Mutational analysis of a minibinder against a Bradyrhizobium AlpA family protein

The target is an AlpA family phage regulatory protein from Bradyrhizobium, or possibly one domain of it.

Target sequence: MLSEKQVLAIVPVSRTTLFRMQKAGRFPRLTNISPNRRVWFESDIIGWQNEIDGRGRGRLNHLRRSKS

Starting minibinder, 94 residues: SLAGFSRRQRLALRRSASSYAVIVMEALDDDEPDTPASLERKRAFARQMRREMIDHYRRLLPPGLFAGKERAVRRVFRRELRRIDRRIRELRAQ

All structures and binding outcomes here come from computational prediction rather than measurement.

Round 1 introduces L11Y and Y20F into the starting binder. L11, in helix 1, lies against target I10 and I46 and makes a backbone hydrogen bond to Q49. Y20, in helix 2, contacts target P12, W48 and I52 and hydrogen-bonds to Q49. The variant is predicted to underperform the working design and has no reliable bound structure. Crowding by the larger Y11 or loss of the Y20 hydroxyl could be responsible.

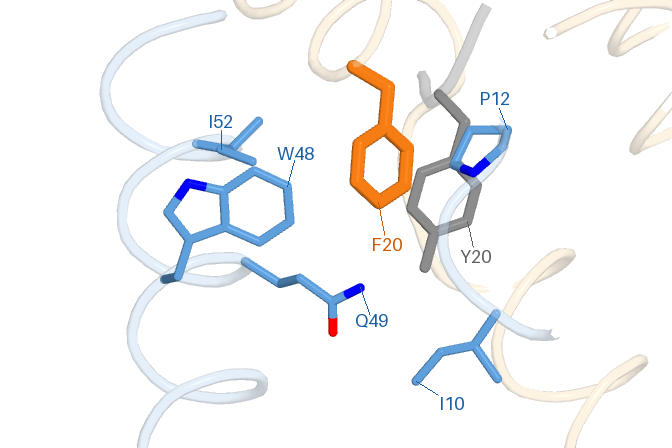
Y20F near target P12, W48, Q49 and I52, with the old side chain gray, the new one orange and target residues blue. In every panel, a dashed line is a polar contact in that particular model; the description keeps to bonds found in a majority of the models.

Round 2 tests E26K and E52R. Binder E26, in helix 2, forms a salt bridge with target R26, and E52, in helix 3, hydrogen-bonds to target S14. The predicted result is a setback, and the binder cannot be placed with confidence. Both mutations reverse a charge, and K26 would plausibly repel the arginine that glutamate attracts.

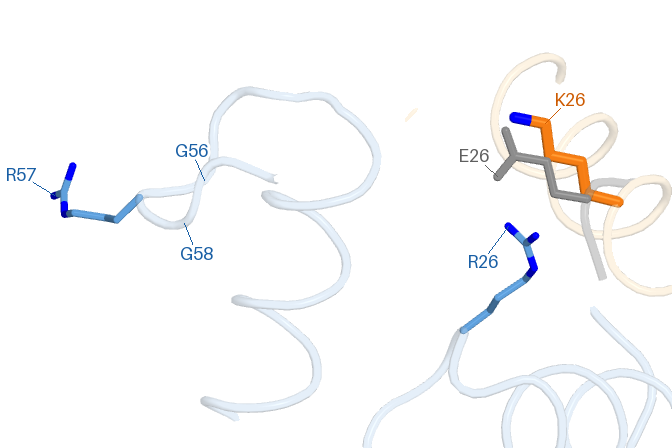
E26K with target R26, G56, R57 and G58.

Round 3 pairs Y20F with E26D, at the binder residues that engage target Q49 and R26, respectively. Computed binding weakens, and no dependable complex emerges. Aspartate keeps the charge, so the missing tyrosine hydroxyl is a suspect, although shorter reach at position 26 may also matter.

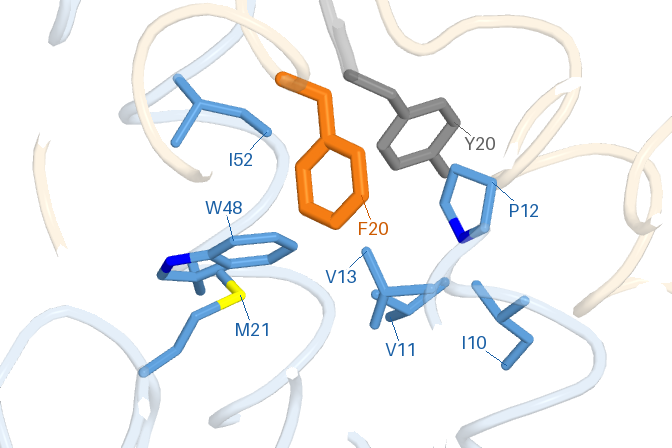
Y20F among target residues including P12, M21, W48 and I52.

Round 4 changes the same two binder contacts through Y20E and E26K. The pair is predicted to be detrimental to binding and leaves the binding mode uncertain. It probably asks the hydrophobic patch at target P12, W48 and I52 to accept a charge, while bringing like charges together at target R26.

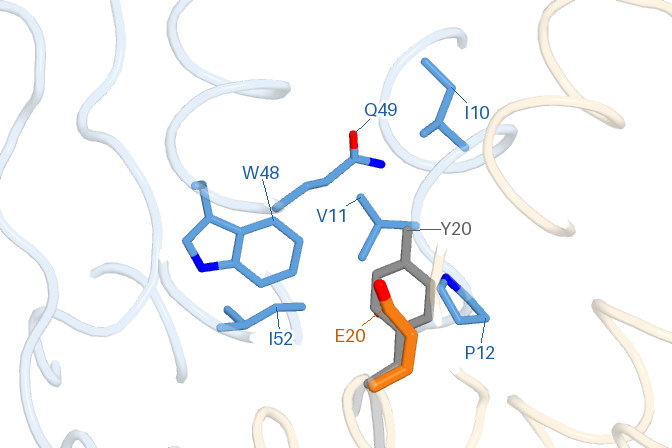
Y20E laid onto the earlier design's pose, near target P12, W48, Q49 and I52.

Round 5 tests R7Y alone, at a helix 1 residue that forms a salt bridge with target E42. In the prediction, it roughly matches the working design and is not retained. Y7 rests against E42, binder E26 gains a salt bridge to target R59, and the contacts of binder I23 with target M21 and of E26 with target R26 lose their packing. The original salt bridge at position 7 appears dispensable.

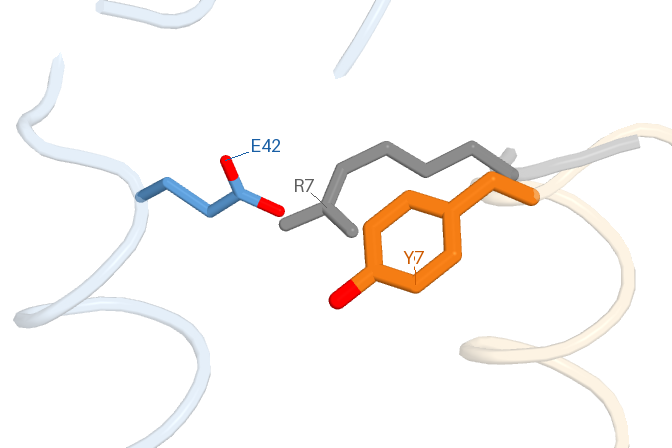
R7Y beside target E42.

Round 6 combines Y20H and E26D, replacing the binder's ring against target W48 and its acid facing target R26. The computed outcome is a setback, without a trustworthy complex. Histidine can hydrogen-bond, but it is shorter and more polar than tyrosine and may cover the patch poorly. Its effect cannot be separated from that of E26D.

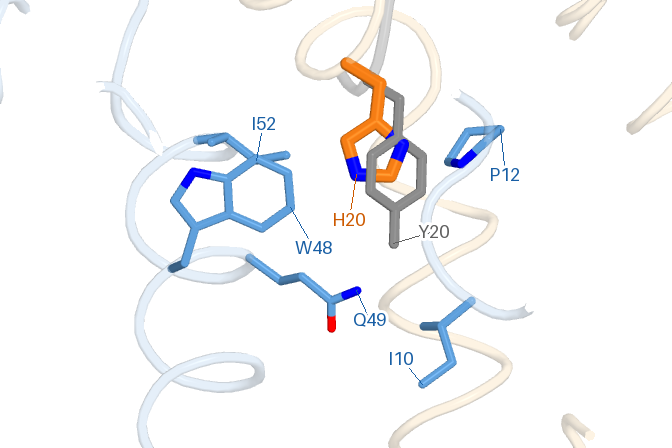
Y20H with target I10, P12, W48, Q49 and I52.

Round 7 introduces R15L and H56S. Binder R15, in the loop after helix 1, hydrogen-bonds to target N50 and the Q49 backbone and forms a salt bridge with D53. H56, in helix 3, bonds to the backbone of target L8 and A9 and touches A9 and P12. Predicted binding is essentially unchanged, and the working design stands. L15 lies against target Q49, I52 and D53, while S56 still touches P12. Nearby contacts shift, with binder L60 reaching target A9 and binder S19 losing its bond to target D53. New nonpolar contact may offset the lost polar bonds.

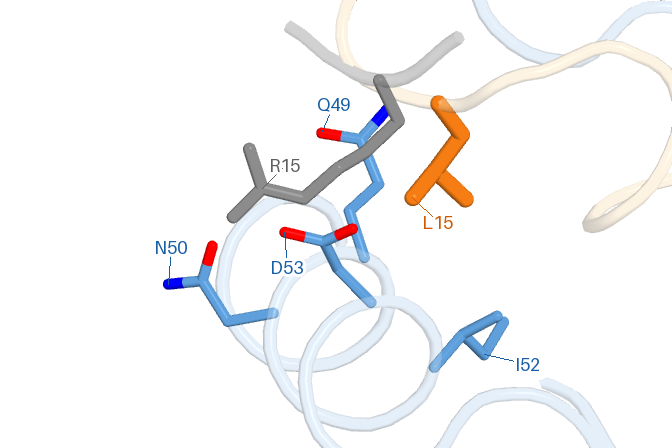
R15L with target Q49, N50, I52 and D53.

Round 8 makes S19P and V22A in helix 2. Binder S19 hydrogen-bonds to target D53, whereas V22 has no persistent target contact. The pair is predicted to be beneficial and is carried forward. P19 meets target I52, and A22 remains off the interface. Binder E52 gains contact with target S14 and a hydrogen bond to T17, while binder I23 loses target M21. Proline may stiffen the start of the helix as it adds nonpolar contact, but V22A could share the credit.

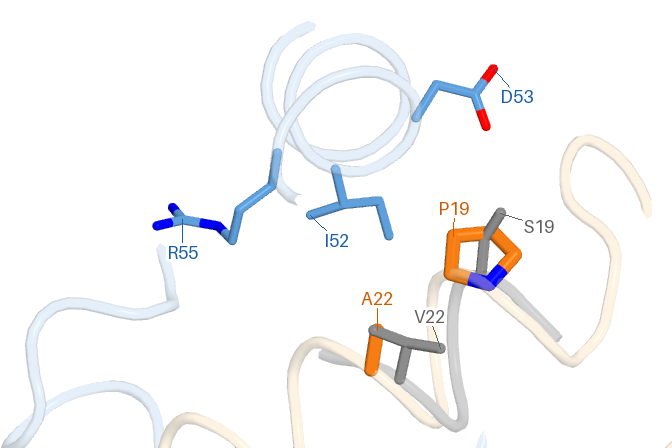
S19P and V22A near target I52, D53 and R55.

Round 9 tests R8Q and E52L. In the updated design, binder R8 in helix 1 touches target Q6 and I10, and E52 hydrogen-bonds to target S14, its backbone and T17. The variant is predicted to underperform the working design by a wide margin, with no credible placement on the target. Leucine cannot accept those hydrogen bonds, a likely cost, and glutamine may replace the long arginine poorly.

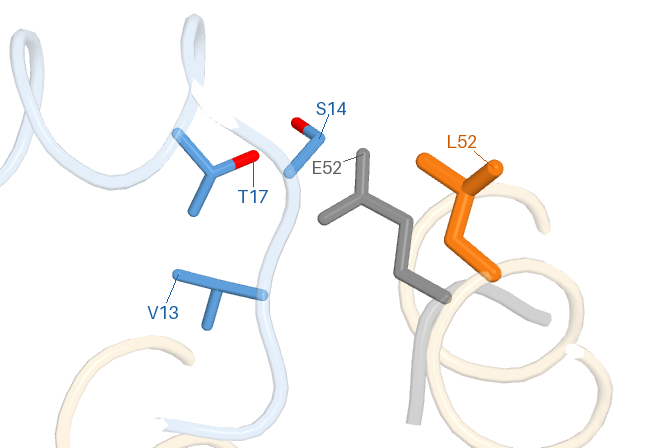
E52L laid onto the earlier design's pose, beside target V13, S14 and T17.

Round 10 applies R8A and L11A to the binder residues covering target Q6, I10 and I46. The prediction is a setback. A8 shifts to target E42 and I46, with a backbone hydrogen bond to E42, and A11 only grazes Q49. Binder F45 loses target R20, and E52 loses its bond to target T17. Two alanines probably leave too little bulk to hold helix 1 against I10.

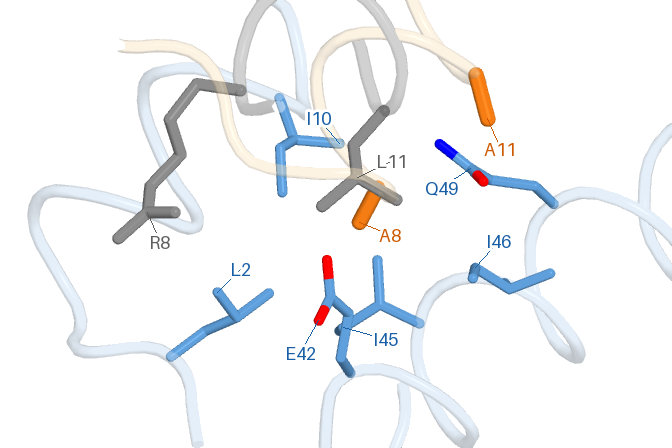
R8A and L11A, with the old binder laid onto the new pose, near target I10, E42, I46 and Q49.

Round 11 combines R15E and E52A. Binder R15 engages target Q49, N50 and D53, and E52 bonds to target S14 and T17. Modelled binding weakens sharply, and the complex is poorly defined. Since leucine was tolerated at position 15 alongside H56S, repulsion from D53 is a likelier problem there than loss of arginine itself. A52 also gives up the side-chain hydrogen bonds.

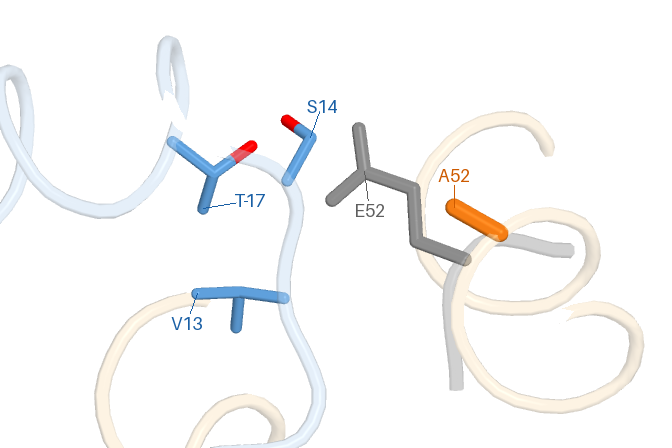
E52A laid onto the earlier design's pose, with target V13, S14 and T17.

Round 12 tests Y20F and H56N. Binder Y20 now covers target V11, P12, W48 and I52 and bonds to Q49, while H56 touches target A9 and P12 and bonds to the L8 backbone. The pair is predicted to be strongly detrimental and yields no reliable structure. Y20F has now accompanied a loss with three different partners, which implicates the hydroxyl without isolating it.

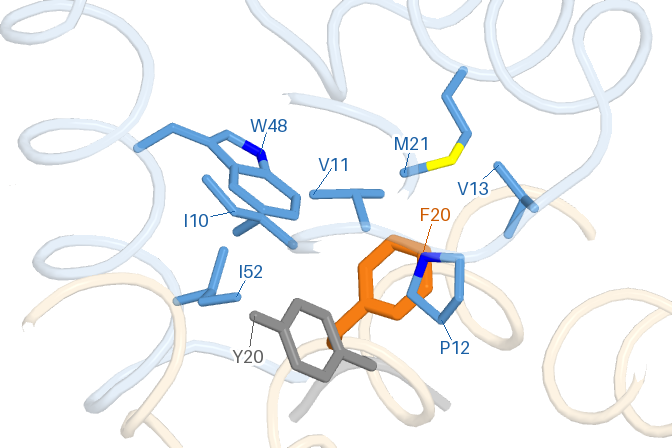
Y20F beside target residues including V11, P12, W48 and I52.

Round 13 introduces R14M and E52Y. Binder R14, in helix 1, hydrogen-bonds to target N50, and E52 to target S14 and T17. The variant falls far below the working design in predicted binding, and its position on the target is unresolved. Methionine gives up the N50 bond, and tyrosine may be too bulky for the polar site that glutamate occupies.

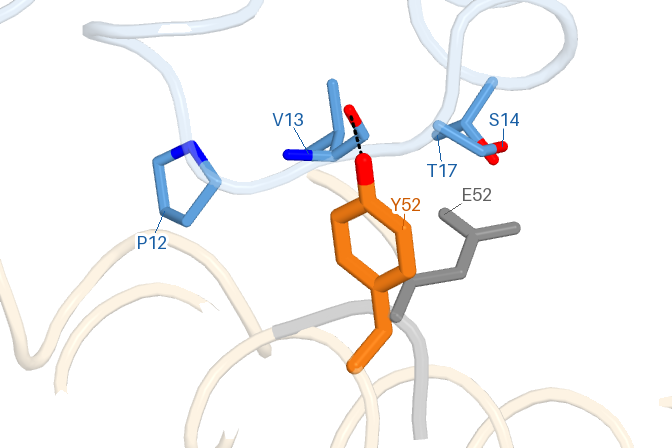
E52Y with target P12, V13, S14 and T17.

Round 14 tests M25E, at a helix 2 position with no consistent target contact. The computed result is a large setback, with no convincing complex. Interface contacts do not explain it, but the methionine may support the binder's own fold.

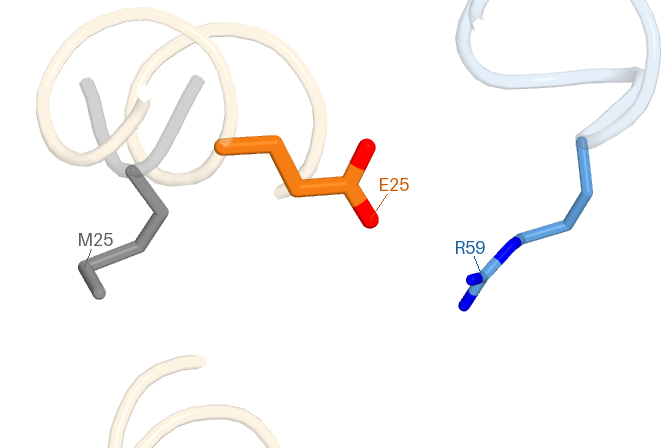
M25E with target R59.

Round 15 makes S18A and E26D in helix 2. Binder S18 has no lasting target contact, and E26 forms salt bridges with target R26 and R55. Predicted binding improves, and both mutations join the working design. D26 keeps both salt bridges and lies against R55, while A18 stays clear of the target. The shorter acid may fit better, or alanine may stabilize the helix. The earlier E26D variants also altered Y20, which may explain their losses.

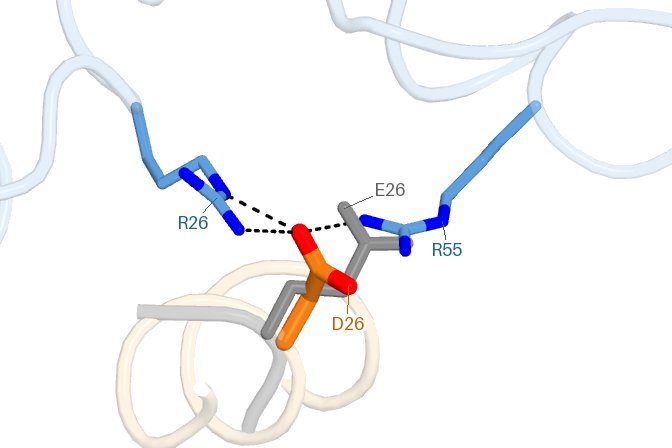
E26D with target R26 and R55.

Round 16 tests M49S in helix 3, where the binder's methionine only brushes target T17 and R20. The mutation is predicted to be beneficial and is retained. S49 hydrogen-bonds to target T17, binder E52 gives up its bond to that residue, and binder F45 gains contact with it. A small hydroxyl side chain seems to suit the threonine and may let the helix settle closer.

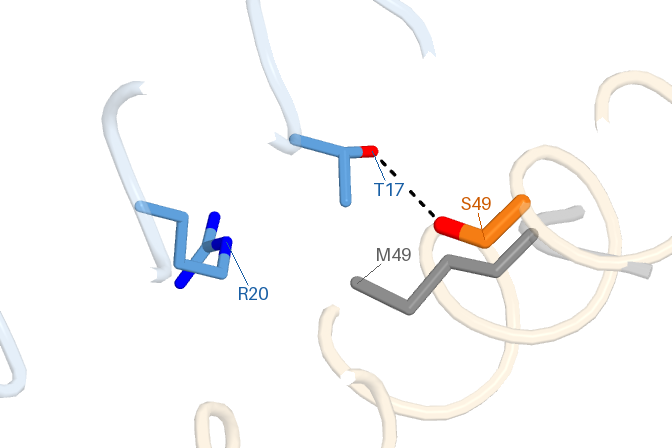
M49S with target T17 and R20.

Round 17 applies M25E to the updated binder, where M25 still makes no stable target contact. It is predicted to underperform the working design heavily, again without a dependable complex. The repeat is consistent with a structural role for M25, although the contacts offer no explanation.

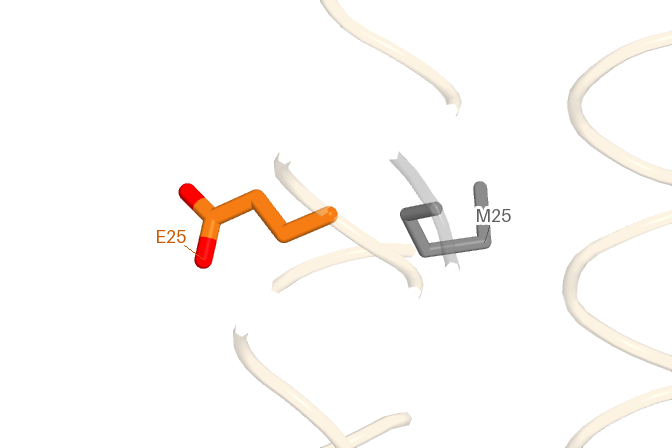
M25E, with no target residue close enough to be drawn.

The best design is the one from round 16, carrying S18A, S19P, V22A, E26D and M49S. Its predicted binding is far better than that of the starting binder, and its interface is modelled with confidence.

Final sequence: SLAGFSRRQRLALRRSAAPYAAIVMDALDDDEPDTPASLERKRAFARQSRREMIDHYRRLLPPGLFAGKERAVRRVFRRELRRIDRRIRELRAQ

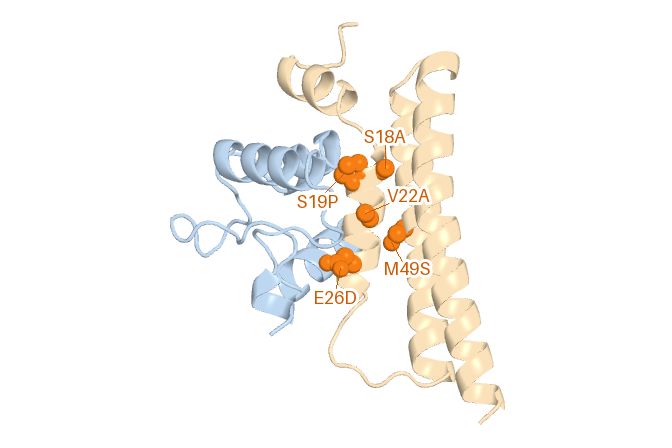
The final complex, with the target pale blue, the binder pale orange and side chains that differ from the start as orange spheres.

The predictions favor nonpolar coverage of target P12, W48 and I52, supplied by binder P19, Y20 and I23 in helix 2 and by M53, H56 and Y57 in helix 3. Tyrosine is preferred at position 20, where it also bonds to target Q49. Around this center, they favor an acid at binder position 26 facing target R26, glutamate at 52 for target S14, and serine at 49 with F45 beside it for target T17. Helix 1 does better with long side chains at 8 and 11, near target I10, whereas position 7 tolerates tyrosine and position 15 tolerates leucine together with H56S.

The predictions disfavor lysine at binder position 26, glutamate at 15, and any tested replacement of Y20 or E52, although all of this evidence comes from paired mutations. The clearest single change to avoid is M25E, which sharply lowers predicted binding even though that position makes no steady contact with the target.